User: What is the target, and where does the binder sit?

Advisor: It is an RNA 2',3'-cyclic phosphodiesterase from an Acidimicrobiia bacterium. The site spans strands and loops bearing aromatic side chains, prolines and arginines. Every structure and binding effect here, however plausible, is a prediction rather than a measurement.

User: The target sequence is: MSRRFFLGVDLTDDMRHGIAAHLEPYRSELPGIVSPPANWHLTLRFVGPLTPEAIDRLLFGLSGADWPDPFRIRFGPLEAFPNHRRATVLWMSLSQGEQEMRTLANVVERTVRRAGIVAEERPFVPHLTLSRVRPPADVRALIEAVPPFEGKMDVARVDLFESVPDPRRYPVIDGVSMVGSEQTFD

The 64-residue minibinder starts as: MISKLGYTPDEIIDIMVSFSTPETWKAFSKFTGKSVEELKDLAAEVDQNKIVELFEGFMEYLRQ

Each variant is compared with the template, the best design so far. Binder Glu11, in helix 1, forms a salt bridge with target Arg4 and touches Phe46; Ala44, in helix 3, touches target Pro82 and Arg86. Do Glu11→Ala and Ala44→Arg tighten binding?

Advisor: No, predicted binding is far worse, with no reliable pose. Losing the bridge or placing arginine beside target Arg86 could each be responsible.

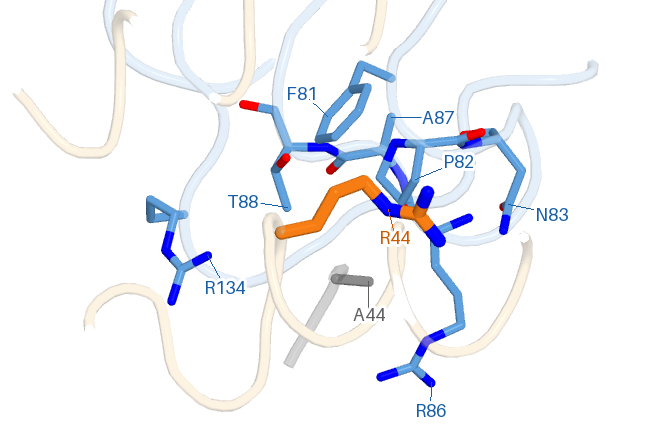
Ala44→Arg overlaid on the template pose near target Pro82 and Arg86, with the old side chain gray, the new orange and target residues blue. Only one of the repeated predictions is pictured each time, with dashes for its possible hydrogen bonds; the discussion ignores those that don't recur across predictions.

User: The backbone of loop residue Gly6 hydrogen-bonds to target Arg4. Asp10, in helix 1, pairs with target Arg132 and hydrogen-bonds to Tyr170. What should Gly6→Glu with Asp10→Leu do?

Advisor: They are expected to diminish binding greatly, leaving no dependable pose. Leucine cannot make those polar bonds, and the loop may need glycine's flexibility.

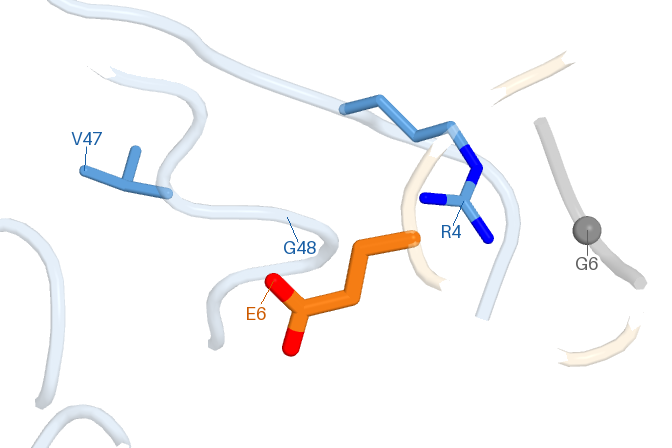
Gly6→Glu overlaid on the template pose near target Arg4.

User: Val17, in helix 1, rests against target Trp91, Val125 and His127; Lys40, in helix 3, against target Pro82. Do Val17→His and Lys40→Asp improve complementarity?

Advisor: No, modelled binding worsens and the pose shifts. Asp40 still touches target Pro82, while His17 meets target Phe81, Trp91 and His127, hydrogen-bonding to Trp91. This aromatic pocket may prefer a nonpolar occupant.

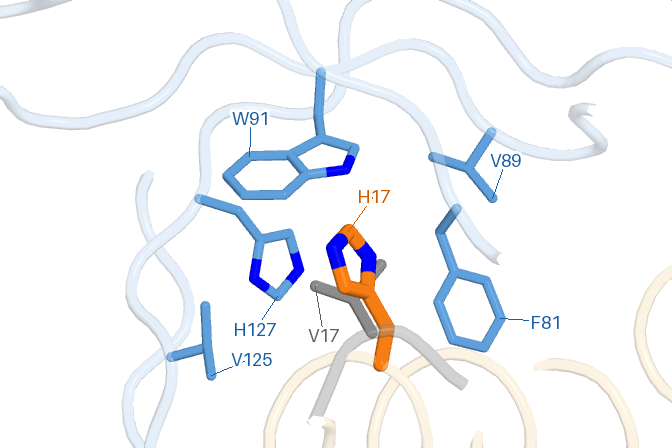
Val17→His among target Phe81, Trp91 and His127.

User: Asp10 holds target Arg132 and Tyr170, while Asp41, in helix 3, grazes target Asn83. Which way do Asp10→Glu and Asp41→Ser move binding?

Advisor: Sharply downward in the prediction, with no trustworthy pose. Glutamate keeps the charge, so its length may matter, or the serine may be responsible.

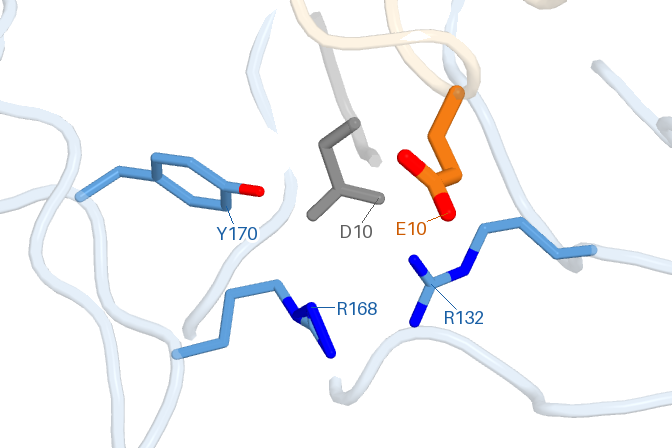
Asp10→Glu overlaid on the template pose near target Arg132 and Tyr170.

User: Val17 sits by target Trp91, Val125 and His127, and Phe55, in helix 4, touches target Phe81. Do Val17→Leu and Phe55→Ile make the binder stick better?

Advisor: Yes, predicted binding improves, and this becomes the template. Leu17 contacts target Phe81, Trp91 and His127, Ile55 makes no lasting contact, and binder Phe19 gains target Pro123. Leucine's longer nonpolar chain probably fills the pocket better, though neither swap is tested alone.

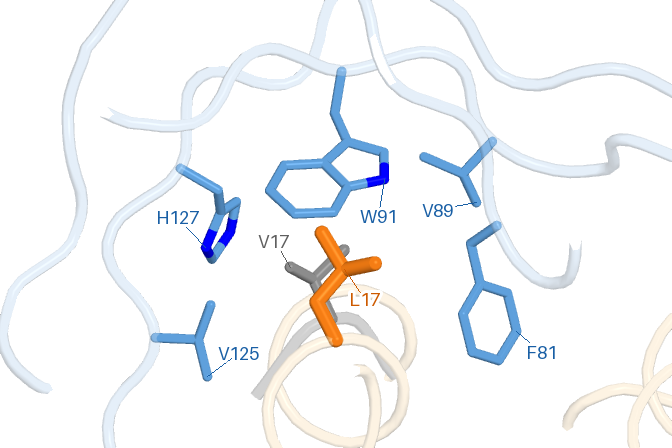
Val17→Leu among target Phe81, Trp91 and His127.

User: Asp14, in helix 1, now touches target Phe46 and His127; the binder's loop residue Val46 has no steady partner. What is expected from Asp14→Glu and Val46→Glu?

Advisor: Enhanced binding is expected, and both carry into the template. Glu14 adds hydrogen bonds to target His127 and Thr129 and a salt bridge to Arg132, which binder Asp10 gives up. The extra reach plausibly helps. Glu46 meets target Pro135 and Pro136, and binder Arg63 pairs with target Glu120.

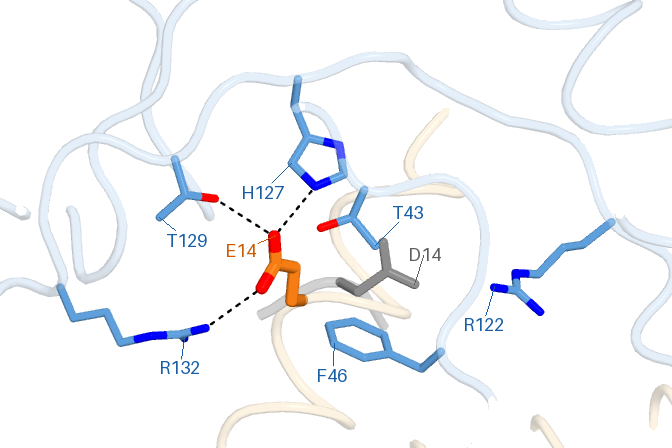
Asp14→Glu with target His127, Thr129 and Arg132.

User: Ile15, in helix 1, leans on target Phe46, and Glu46 on target Pro135 and Pro136. Do Ile15→Val and Glu46→Ser improve the fit?

Advisor: No, computed binding is essentially unchanged, so the template stays. Val15 keeps its contact, while Ser46 only skims the prolines. That suggests Glu14 drove the preceding gain.

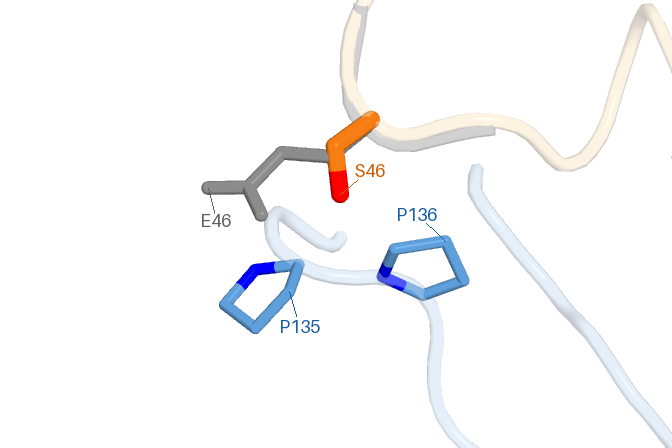
Glu46→Ser beside target Pro135 and Pro136.

User: Loop residue Tyr7 hydrogen-bonds to target Arg45 and Glu120 and lies against Phe46. Glu45, in another loop, brushes target Arg86 and Pro136. Where do Tyr7→Arg and Glu45→Trp take binding?

Advisor: Steeply downward, as modelled. Trp45 rests on target Arg86, but Arg7 hardly reaches Glu120, and binder Gly6 loses its bond to target Arg4. Tyrosine's ring and hydroxyl probably anchor that loop.

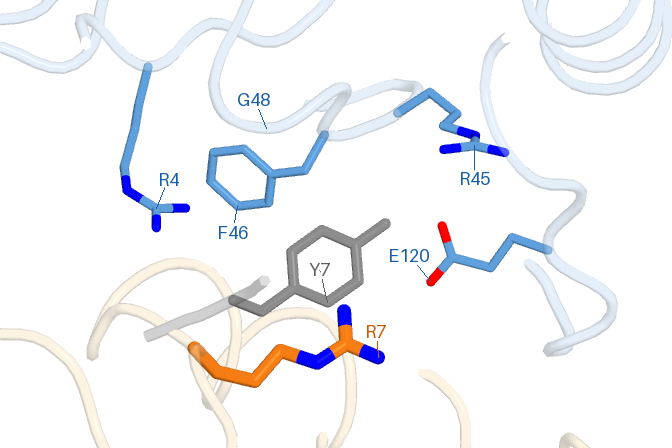
Tyr7→Arg near target Arg45, Phe46 and Glu120.

User: Ser18, in helix 1, touches target Phe124 and bonds backbone to backbone with Val125. Ala43, in helix 3, touches target Phe81 and Pro82. Do Ser18→Met and Ala43→Thr strengthen binding?

Advisor: No, predicted binding stays roughly level, and the template stands. Both retain their contacts, and Met18 adds target Thr43, Phe46 and His127. The contacts don't explain why that brings no gain.

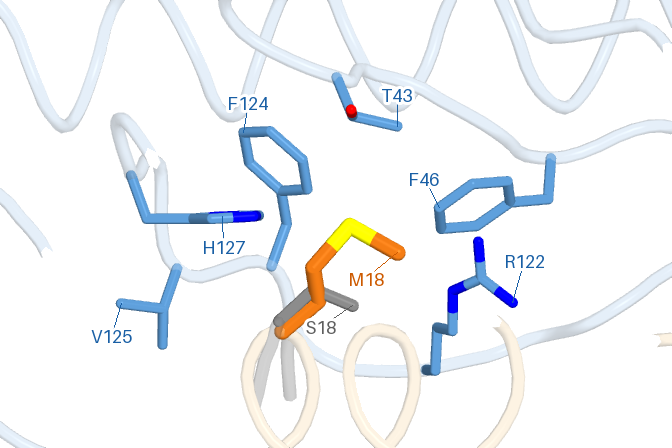
Ser18→Met near target Phe46, Phe124, Val125 and His127.

User: Loop residues Ile2 and Gln48 graze target Arg4 and Thr88, respectively. What effect should Ile2→Thr and Gln48→Leu have?

Advisor: Essentially none is expected, so neither is kept. Thr2 still brushes target Arg4, and Leu48 skims Arg134. Both positions seem peripheral.

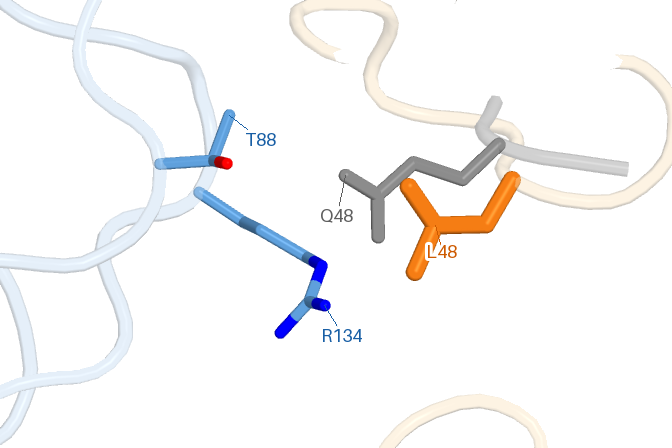
Gln48→Leu near target Thr88 and Arg134.

User: Ile15 touches target Phe46, and Leu17 nestles among target Phe81, Val89, Trp91 and His127. Do Ile15→Leu and Leu17→Asp improve complementarity?

Advisor: No, predicted binding is much worse, with no credible pose. Burying aspartate's charge in a largely nonpolar pocket is the likelier cause, since the other swap is conservative.

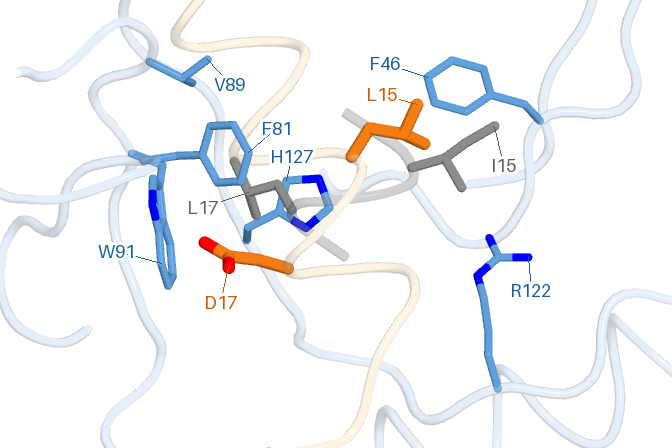
Leu17→Asp and Ile15→Leu overlaid on the template pose near target Phe46, Phe81 and Trp91.

User: Tyr7 engages target Arg45, Phe46 and Glu120; Glu14 bonds to target His127, Thr129 and Arg132. In what direction do Tyr7→Asn and Glu14→Lys move binding?

Advisor: Far downward, by prediction. Asn7 makes only glancing contacts. Lys14 hydrogen-bonds to target Thr43 but brings positive charge near Arg132, probably turning attraction into repulsion.

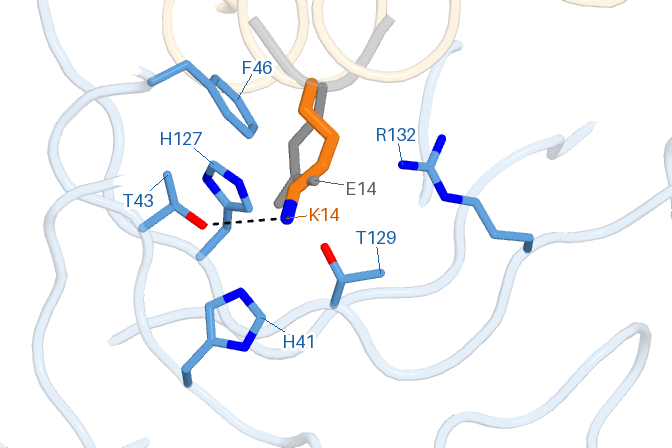
Glu14→Lys near target Thr43 and Arg132.

User: Glu14 has those same polar partners, and Lys40 touches target Pro82. Do Glu14→Met and Lys40→Leu make the binder hold better?

Advisor: No, modelled binding falls greatly. Leu40 scarcely reaches target Pro82. Met14 lies against target Thr43, Phe46, Phe124 and His127, but nonpolar contact apparently cannot replace the hydrogen bonds and salt bridge.

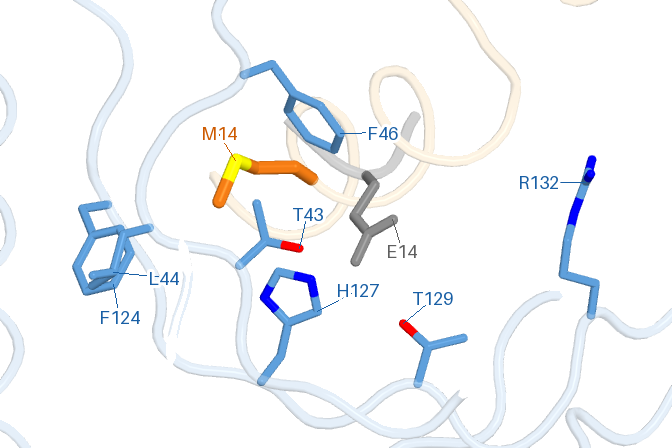
Glu14→Met near target Phe46, His127 and Arg132.

User: Glu11 pairs with target Arg4 and touches Phe46, while Leu17 occupies the aromatic pocket. What is the expected effect of Glu11→Asn and Leu17→Phe?

Advisor: Binding is expected to diminish sharply. Asn11 keeps target Phe46 but loses the bridge. Phe17 keeps target Val89, Trp91 and His127 but loses Phe81, perhaps because its rigid ring fits poorly. Either could account for the drop.

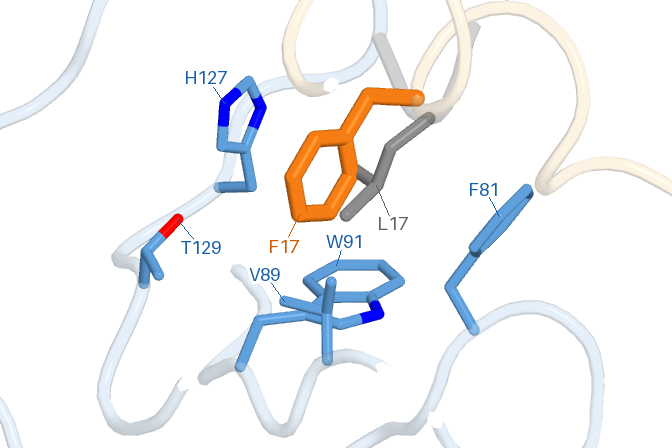
Leu17→Phe among target Phe81, Val89, Trp91 and His127.

User: Leu17 sits in that pocket, and Ala44 against target Pro82 and Arg86. Do Leu17→Glu and Ala44→Gly give a better fit?

Advisor: No, computed binding worsens greatly, and no convincing pose emerges. As with aspartate, buried charge is the probable problem, though glycine may also loosen helix 3.

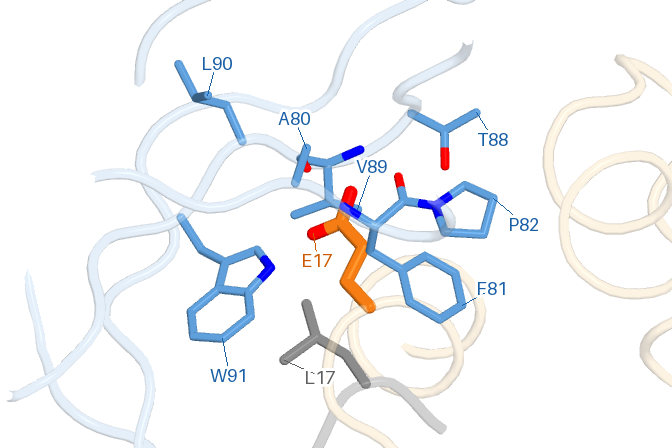
Leu17→Glu overlaid on the template pose near target Phe81, Val89 and Trp91.

User: Glu11 bridges to target Arg4. Arg63, in helix 4, touches target Val118 and pairs with Glu120. Which way do Glu11→Arg and Arg63→His shift binding?

Advisor: Strongly downward in the model. Arg11 retains only target Phe46, and His63 has no stable contact. Two salt bridges vanish together, a likely cause, so their separate worth is unclear.

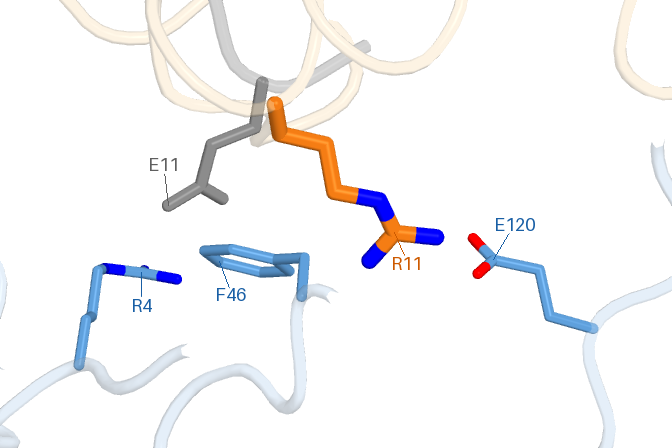
Glu11→Arg near target Arg4 and Phe46.

User: Ser18 meets target Phe124 and the Val125 backbone; Asp41 now brushes target Arg85 and Arg86. Do Ser18→Thr and Asp41→Lys tighten binding?

Advisor: No, predicted binding is far worse, and the binder sits differently. Thr18 hydrogen-bonds to target Arg134, while Lys41 has no steady partner. Since methionine is tolerated at 18, threonine's branching may matter more than its size; alternatively, the arginines may repel lysine.

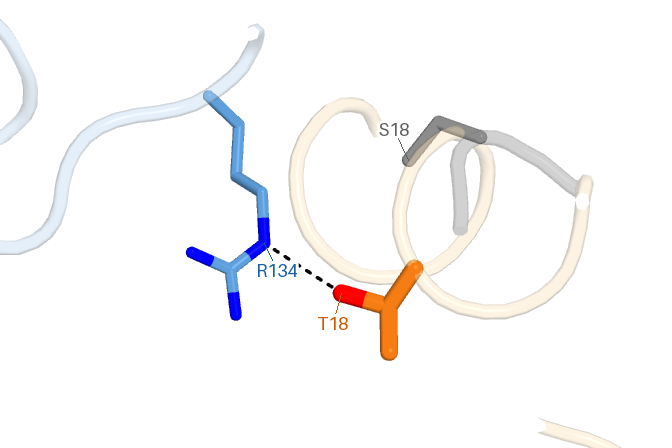
Ser18→Thr near target Arg134, with the old binder overlaid on the new pose.

User: Which design comes out best, and what does this target want?

Advisor: The best carries Asp14→Glu, Val17→Leu, Val46→Glu and Phe55→Ile. It is predicted to bind far better than the start, with a confidently modelled interface.

Its sequence is: MISKLGYTPDEIIEIMLSFSTPETWKAFSKFTGKSVEELKDLAAEEDQNKIVELIEGFMEYLRQ

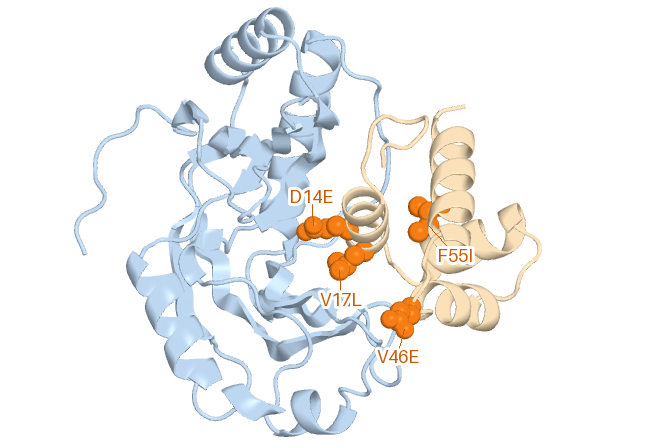
The final complex, with the target pale blue, the binder pale orange and changed side chains as orange spheres.

Advisor: The predictions favor an interface carried by binder helix 1, although paired swaps make each assignment an inference. Position 17 suits leucine, nonpolar and flexible, against target Phe81, Val89, Trp91 and His127. Position 14 suits glutamate, long enough to bond with target His127, Thr129 and Arg132. They also favor keeping Glu11 opposite target Arg4, Tyr7 against target Arg45, Phe46 and Glu120, and the backbone bond from position 18 to target Val125. Binder Arg63 may add support through target Glu120, while positions 2, 46 and 48 look tolerant.

The predictions argue against polar, charged or aromatic residues at 17, removing the acid at 11 or 14, and placing positive charge beside the target's arginines.